The target was an extracellular membrane protein from Blastomyces that contains a CFEM domain.

Target sequence: MKVVPVALLALIGVTAGKESKKTPPDGVAGWDECAATLKCTSDWECQQTWSCWSLALYHDTDYCACGYTLNPTQCWCWTPNGHN

Starting binder sequence: SLLELLLRARSTLRSRLATLQSAVRFHEEIVAEAREDVARGEPPSARIRREHGDATLSEIEGFLPFYRRQVAKTRAQLRIAEAAIAAERERLAQ

Predicted starting complex, target first:
Amino acid sequence: MKVVPVALLALIGVTAGKESKKTPPDGVAGWDECAATLKCTSDWECQQTWSCWSLALYHDTDYCACGYTLNPTQCWCWTPNGHN
Amino acid sequence: SLLELLLRARSTLRSRLATLQSAVRFHEEIVAEAREDVARGEPPSARIRREHGDATLSEIEGFLPFYRRQVAKTRAQLRIAEAAIAAERERLAQ
């Protein structure tokens, strides 16, 4: 049986704690923190939370991630009225 | 090795699936409770307020299909991982 290259890349992401993520076009959204009580270690953790889901653009948690430069354990999402 | 990477991915995906299935069961209970509160004209229970704050019934209900999609996605990833493991083991045996 054959496994397609995209599927293999997704499996690599699973072991690395990195998920496929989306970025909106310029001017569509800002970003805000979510799941404030969670100290994340993976994008996946953030992407499953109510806080991040409710915040995320289109309720699509592919717009959410774990960590940014000033706070590497803080969940955040692109959101329509994001302050950053 | 490729096989070691695939086995680790399978292990992570199994853990994720268990977590998501538990979340579905928990959230099914939340949705049912929220529906009863609305039907009786009652305010949200303390549990609902703790978990979802001032969310409407529609917002709470909308979260359940999300978790079900995550379960389906994770099951699909597991099928791919199992197939890849089998193929790599066959390749190594040759």
């Amino acid at each position: 049986m054959k496994v397609v290259p995209v599927a293999l890349l997704a499996l690599i992401g699973v072991t690395a704690g990195k998920e496929s993520k989306k970025t909106p076009p310029d001017g569509v959204a800002g970003w805000d923190e979510c799941a404030a009580t969670l100290k994340c270690t993976s994008d996946w953790e953030c992407q499953q939370t109510w806080s991040c889901w409710s915040l995320a653009l289109y309720h699509d948690t592919d717009y959410c991630a774990c960590g940014y430069t000033l706070n590497p354990t803080q969940c955040w999402c692109w959101t329509p009225n994001g302050h950053n | 090795s490729l096989l070691e990477l695939l086995l680790r991915a399978r292990s992570t995906l199994r853990s994720r699936l268990a977590t998501l299935q538990s979340a579905v069961r928990f959230h099914e209970e939340i949705v049912a409770e929220a529906r009863e509160d609305v039907a009786r004209g009652e305010p949200p229970s303390a549990r609902i307020r703790r978990e979802h704050g001032d969310a409407t019934l529609s917002e709470i209900e909308g979260f359940l299909p999300f978790y079900r999609r995550q379960v389906a996605k994770t099951r699909a990833q597991l099928r791919i991982a199992e197939a890849a493991i089998a193929a790599e083991r066959e390749r190594l045996a040759q």

All structures were computed, and the effects on binding are predictions that no experiment has tested.

## Variant 1: positions 5, 6 and 8

The binder received methionine in place of Leu5, phenylalanine in place of Leu6 and leucine in place of Arg8, all in helix 1. Leu5 had packed against target Ile12, Leu6 had grazed target Leu8 and Leu11, and Arg8 had grazed target Thr15. Predicted binding was essentially unchanged, and the starting design remained the baseline. All three new side chains packed more fully against this mostly nonpolar target helix, but the added contact brought no evident benefit.

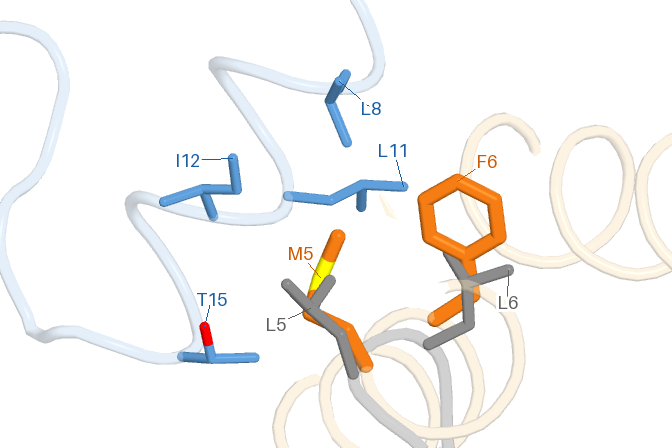
Methionine in place of Leu5 and phenylalanine in place of Leu6 near target Leu8, Leu11, Ile12 and Thr15, with old side chains gray, new ones orange and target residues blue. Each close-up shows one of several predicted models, with close polar atoms joined by dashes; the text counts only contacts that most of the models share.

## Variant 2: position 65

Glycine was introduced in place of binder Pro65, a helix 3 residue with no steady target contact. The substitution was predicted to stabilize the complex, and this variant became the baseline. Gly65 made no steady contact either, but binder Phe66 and Tyr67 now packed against target Gln48, while binder Leu20 ceased to. Proline constrains the backbone and cannot donate a helical hydrogen bond, so its removal may have let the neighboring residues settle differently.

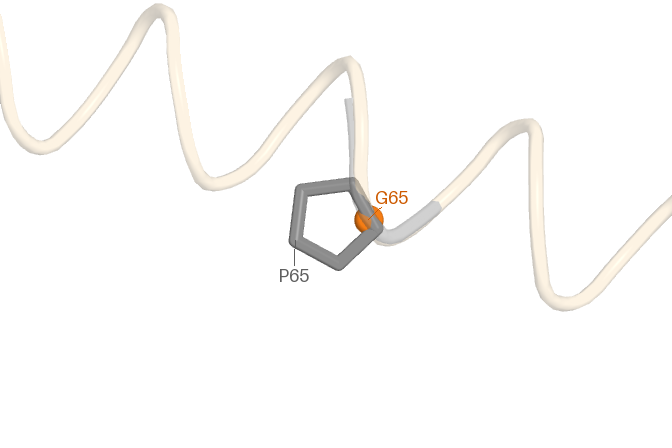
Glycine in place of Pro65, with no target residue close enough to be drawn.

## Variant 3: positions 8 and 52

This variant carried alanine in place of binder Arg8, which had grazed target Thr15, and phenylalanine in place of His52, which had packed from helix 2 against target Trp50. The modelled interaction stayed about as strong, and the baseline was retained. Both contacts persisted, suggesting that either ring could cover the tryptophan.

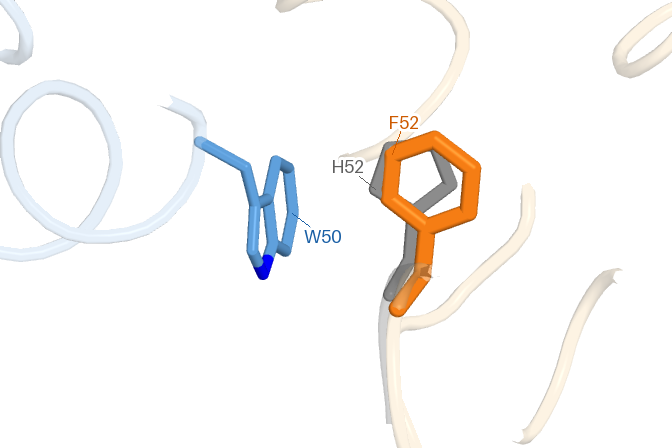
Phenylalanine in place of His52, beside target Trp50.

## Variant 4: position 8

Lysine was tested alone in place of binder Arg8, which lay at the edge of target Thr15. No appreciable change in binding was predicted, so the baseline stood. Lys8 packed against Thr15 and kept the positive charge, a conservative exchange at an apparently tolerant position.

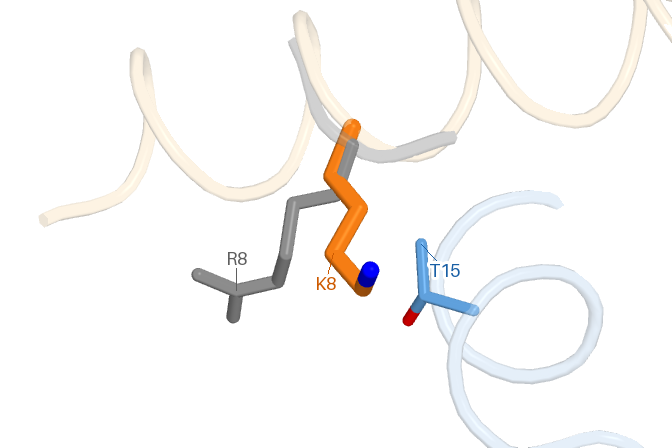
Lysine in place of Arg8, beside target Thr15.

## Variant 5: positions 13, 16 and 67

The binder took glutamine in place of Leu13, lysine in place of Arg16 and tryptophan in place of Tyr67. Leu13 had packed against target Val14, while Arg16 had formed a salt bridge with target Glu19 and lain against target Trp44. Tyr67 had packed against target Gln48 and hydrogen-bonded to its backbone.

The substitutions were predicted to weaken binding and were not kept. The binder shifted, leaving Gln13 only grazing target Leu11 and Lys16 without a steady partner. Trp67 packed against target Trp44 and Gln48 but made no hydrogen bond, and binder Thr12 and Thr19 lost their packing. The loosening of helix 1 was a plausible cause, although no single substitution could be blamed.

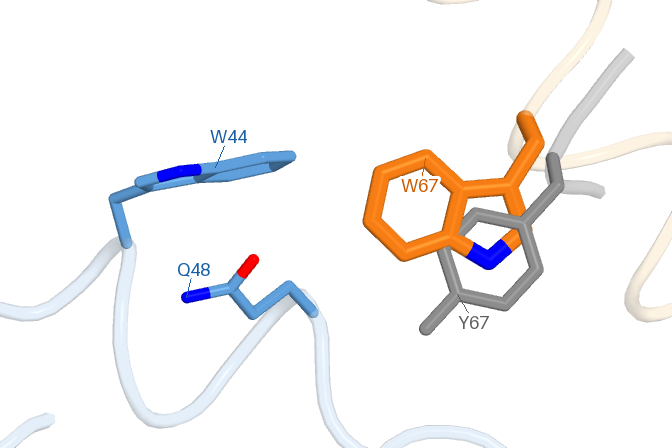
Tryptophan in place of Tyr67, near target Trp44 and Gln48.

## Variant 6: positions 13, 19 and 63

Tryptophan went in place of both Leu13 and Thr19 of the binder, and alanine in place of Phe63. The first two had packed against target Val14 and Trp44, respectively, and Phe63 against target Thr49, Trp50 and Trp53.

The modelled interaction became much weaker, and the variant was dropped. Trp13 additionally reached target Leu11 and Trp19 reached target Gln48, but Ala63 retained only Trp50. A methyl group cannot span two tryptophans as a phenyl ring can, which may explain the loss, though the added bulk in helix 1 could also have contributed.

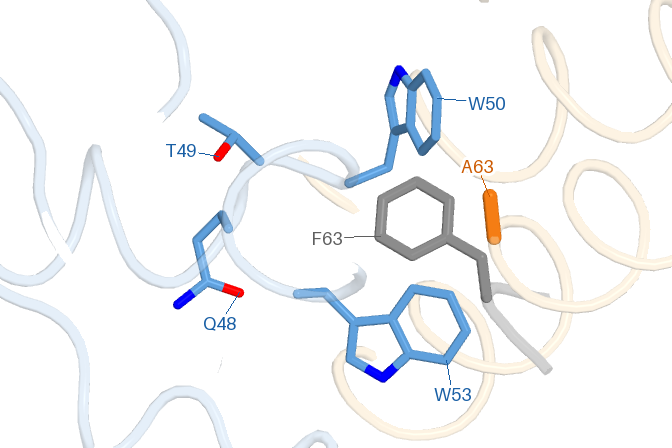
Alanine in place of Phe63, near target Gln48, Thr49, Trp50 and Trp53.

## Variant 7: positions 62 and 67

Helix 3 of the binder received glutamate in place of Gly62, which had grazed target Trp53, and leucine in place of Tyr67, which had packed against and hydrogen-bonded to target Gln48. Together they were predicted to strengthen binding, and both entered the baseline.

Glu62 packed against Trp53. Leu67 made only slight contact with Gln48, which now packed against binder Leu20 again instead of binder Phe66. A side chain at position 62 may have helped by covering the tryptophan and favoring the helix more than glycine did, but the two substitutions were not separated. The tyrosine hydrogen bond was evidently dispensable.

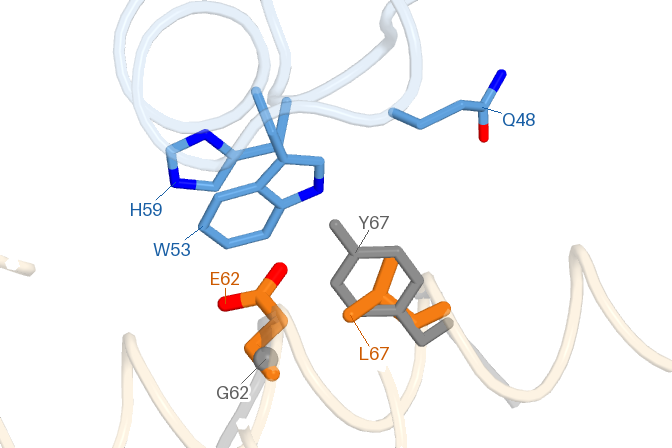
Glutamate in place of Gly62 and leucine in place of Tyr67, near target Gln48, Trp53 and His59.

## Variant 8: positions 27, 62 and 72

The substitutions were glutamine in place of binder His27, alanine in place of Glu62 and proline in place of Ala72. Of the old residues, only Glu62 had a steady target contact, with Trp53. The combination was predicted to stabilize the complex, and all three were carried into the baseline.

Ala62 still packed against Trp53, so that contact needed neither a long side chain nor a charge. Gln27 and Pro72 had no steady partners, and binder Gln70 lost its hydrogen bond to target Gln48. These contacts did not explain the gain.

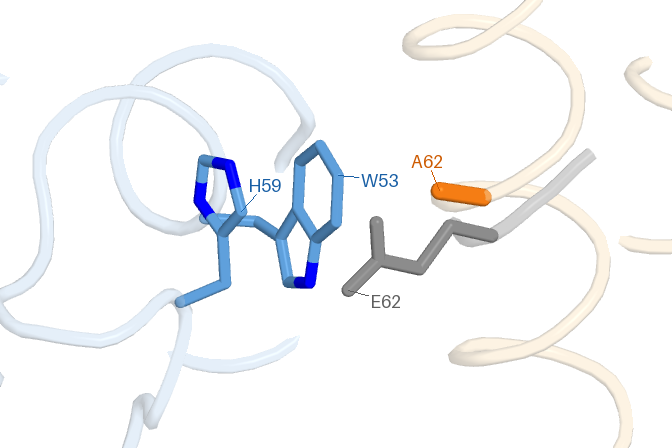
Alanine in place of Glu62, near target Trp53 and His59.

## Variant 9: positions 5, 16 and 59

This binder had arginine in place of Leu5, phenylalanine in place of Arg16 and glutamine in place of Glu59. Leu5 had packed against target Ile12, Arg16 had engaged target Glu19 and Trp44, and Glu59 had brushed target Trp50 and Trp53.

Binding was predicted to weaken sharply, and the baseline was kept. Phe16 lay against Trp44 without a salt bridge, Arg5 found no steady partner, and Gln59 behaved like the glutamate. The binder also moved, breaking the packing of its Thr12 and Leu13 against target Val14 and of its Ala81 against target Leu11. Losing the ion pair while placing a charge beside a nonpolar surface may have dislodged helix 1.

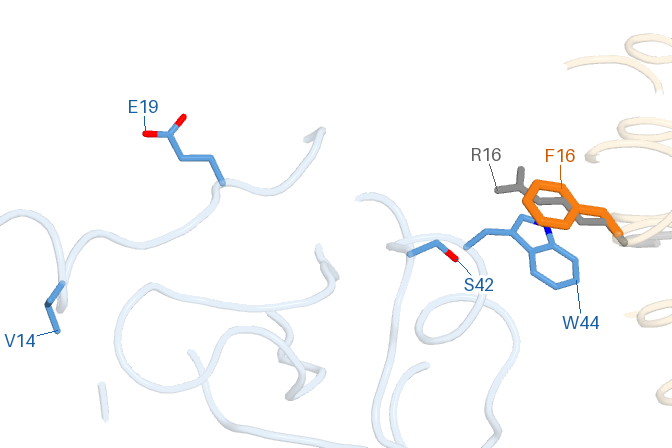
Phenylalanine in place of Arg16, near target Val14, Glu19, Ser42 and Trp44.

## Variant 10: positions 16, 51 and 70

Isoleucine was placed in the binder in place of both Arg16 and Gln70, with phenylalanine in place of Glu51. Arg16 had contacted target Glu19 and Trp44, whereas Glu51 and Gln70 had only grazed target Trp50 and Gln48, respectively. The set was predicted to destabilize the complex severely and was discarded. No reliable binding arrangement emerged, so new contacts could not be assigned. Isoleucine cannot pair with Glu19, which offered one possible explanation.

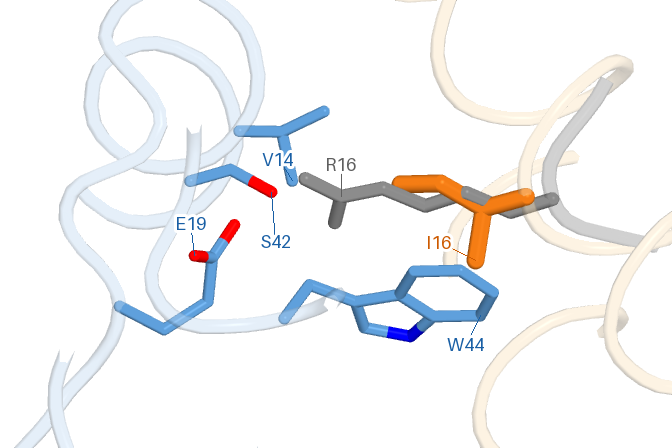
Isoleucine in place of Arg16 near target Val14, Glu19, Ser42 and Trp44, with the variant superimposed on the earlier design's pose.

## Variant 11: position 87

Threonine was introduced in place of binder Ala87, which sat late in helix 3 without a steady target contact. The predicted stability of the complex hardly moved, and the baseline stayed. Thr87 likewise found no partner, consistent with a position outside the interface.

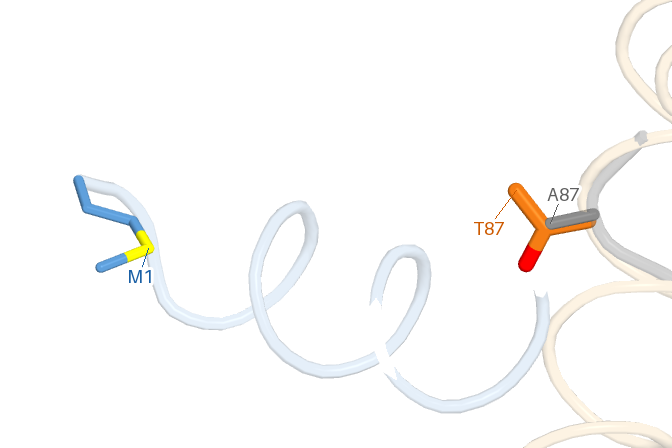
Threonine in place of Ala87, shown with target Met1.

## Variant 12: positions 52 and 63

The binder carried phenylalanine in place of His52, which had packed against target Trp50, and tyrosine in place of Phe63, which had packed against target Thr49, Trp50 and Trp53. Modelled binding was comparable to that of the baseline, which was retained. Both rings preserved the packing, and Tyr63 added hydrogen bonds to the backbone of target Gln48 and Trp50. Those bonds may only have repaid the cost of taking the hydroxyl out of water.

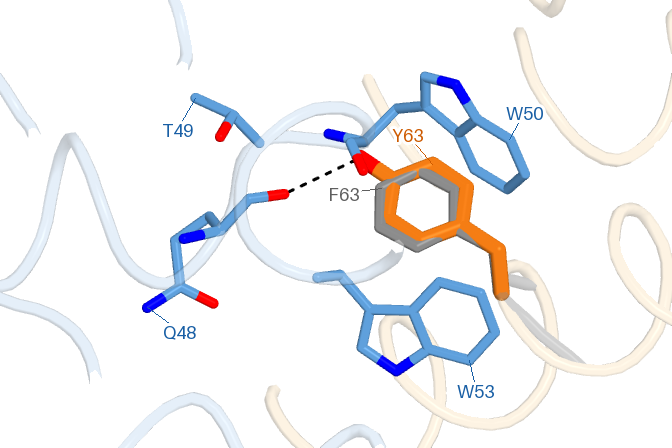
Tyrosine in place of Phe63, near target Gln48, Thr49, Trp50 and Trp53.

## Variant 13: position 60

Methionine was tested in place of binder Ile60, a helix 3 residue at the fringe of target Trp50. It was predicted neither to strengthen nor to weaken binding appreciably and was not adopted. Met60 touched Trp50 just as lightly, so its greater reach apparently went unused.

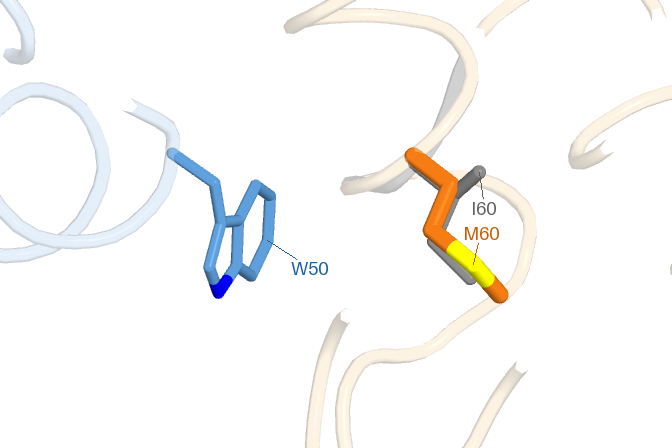
Methionine in place of Ile60, near target Trp50.

## Variant 14: positions 16, 52 and 84

This variant combined histidine in place of binder Arg16, methionine in place of His52 and phenylalanine in place of Ala84. Arg16 had engaged target Glu19 and Trp44, His52 had packed against target Trp50, and Ala84 had grazed target Leu11.

The modelled interaction held roughly level, leaving the baseline in place. His16 lacked the salt bridge but both packed against and hydrogen-bonded to Trp44. Met52 kept the Trp50 packing and added a hydrogen bond through its own backbone, while Phe84 packed against target Leu8 and Leu11. These new contacts may have offset the missing ion pair.

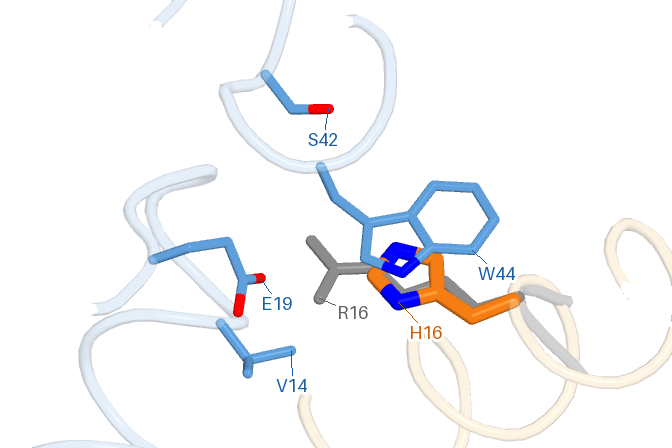
Histidine in place of Arg16, near target Val14, Glu19, Ser42 and Trp44.

## Variant 15: positions 51 and 80

The binder received arginine in place of Glu51, which had grazed target Trp50, and valine in place of Ile80, which had grazed target Ala7 and Leu11. Predicted binding was little affected, and neither substitution was kept. The contacts remained marginal, probably explaining why a charge reversal and a shorter side chain were tolerated.

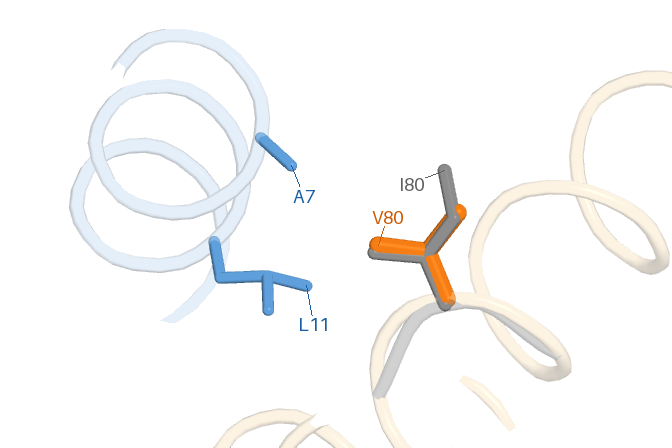
Valine in place of Ile80, near target Ala7 and Leu11.

## Variant 16: positions 8, 20 and 70

Asparagine went in place of binder Arg8, phenylalanine in place of Leu20 and histidine in place of Gln70. In this baseline, Arg8 had packed against target Thr15, Leu20 had packed against target Trp44 and Gln48, and Gln70 had brushed Gln48.

The modelled interaction became weaker, so the variant was set aside. Phe20 kept both partners, but Asn8 only grazed Thr15 and His70 had no steady contact. Since position 8 had tolerated alanine, a poorer fit at 20 or 70 seemed more likely, although the contacts did not settle the cause.

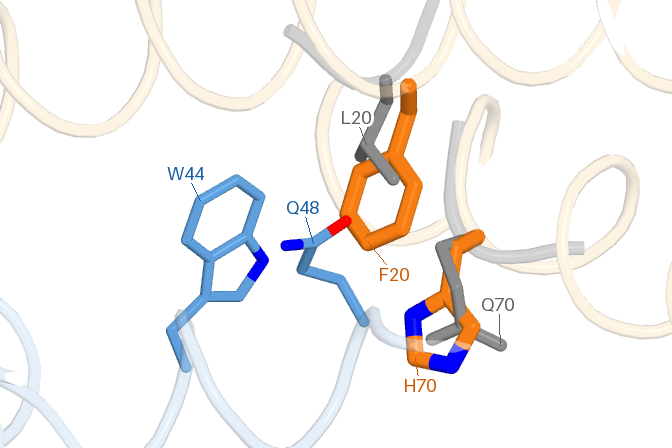
Phenylalanine in place of Leu20 and histidine in place of Gln70, near target Trp44 and Gln48.

## Variant 17: positions 5, 6 and 67

The binder had alanine in place of Leu5, isoleucine in place of Leu6 and valine in place of Leu67. Leu5 had packed against target Ile12, Leu6 had brushed target Leu8 and Leu11, and Leu67 had brushed target Gln48.

The complex was predicted to be about as stable as before, and the baseline stood. Ala5 traded its packing for a backbone hydrogen bond to target Thr15, and Ile6 behaved like the leucine. Val67 and binder Leu20 lost hold of Gln48, while binder Ile80 gained packing against Leu11. The small gains and losses may have cancelled.

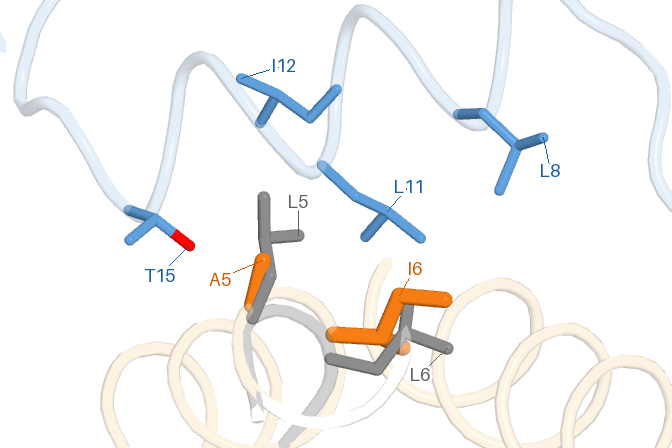
Alanine in place of Leu5 and isoleucine in place of Leu6, near target Leu8, Leu11, Ile12 and Thr15.

## Variant 18: position 16

Leucine was tested alone in place of binder Arg16, the partner of target Glu19 and Trp44. It was predicted to weaken binding and was rejected. Leu16 still packed against Trp44, but the salt bridge disappeared, as did the contact between binder Leu20 and target Gln48. This isolated substitution suggested that nonpolar packing at position 16 was insufficient without a polar interaction.

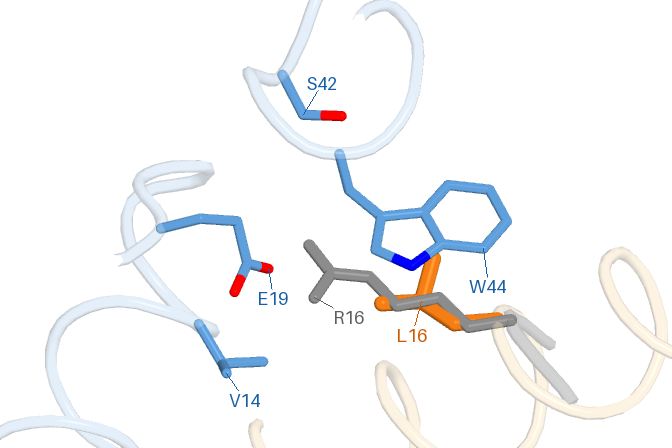
Leucine in place of Arg16, near target Val14, Glu19, Ser42 and Trp44.

## Final design

The best design was variant 8, which had a confidently modelled interface and was predicted to bind much more strongly than the starting binder. It carried glutamine in place of His27, alanine in place of Gly62, glycine in place of Pro65, leucine in place of Tyr67 and proline in place of Ala72.

Final binder sequence: SLLELLLRARSTLRSRLATLQSAVRFQEEIVAEAREDVARGEPPSARIRREHGDATLSEIEAFLGFLRRQVPKTRAQLRIAEAAIAAERERLAQ

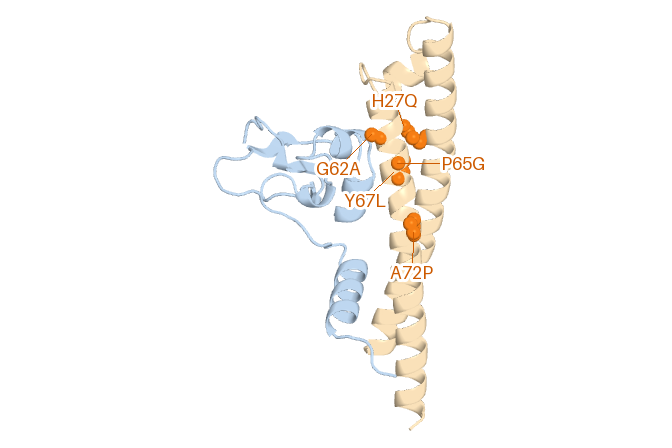
The final complex, with the target pale blue, the binder pale orange and side chains that differ from the start as orange spheres.

## What the predictions favor

The predictions favor a binder that covers the target's tryptophans and its nonpolar helix while keeping a polar anchor at position 16. Arginine suits that position, pairing with target Glu19 and lying against target Trp44. Histidine was tolerated alongside other substitutions, but every variant with lysine or a nonpolar residue there was predicted to bind more weakly.

In helix 1, binder Leu5, Ala9, Thr12 and Leu13 supply uncharged packing against target Leu11, Ile12 and Val14, while binder Thr19 and Leu20 cover target Trp44. At position 63, the models favor an aromatic ring, phenylalanine or tyrosine, spanning target Thr49, Trp50 and Trp53. Binder Ala62 and Phe66 also cover Trp53, and histidine, phenylalanine or methionine at 52 can cover Trp50. Glycine is preferred to proline at 65, and position 67 needs no hydrogen bond.

Arginine at 5, glutamine or tryptophan at 13, added bulk at 19 or 20, alanine at 63, tryptophan at 67 and replacements for Gln70 are best avoided, although each appeared only in combinations with weaker predicted binding. Extra contacts around the start of helix 1 offered no predicted gain.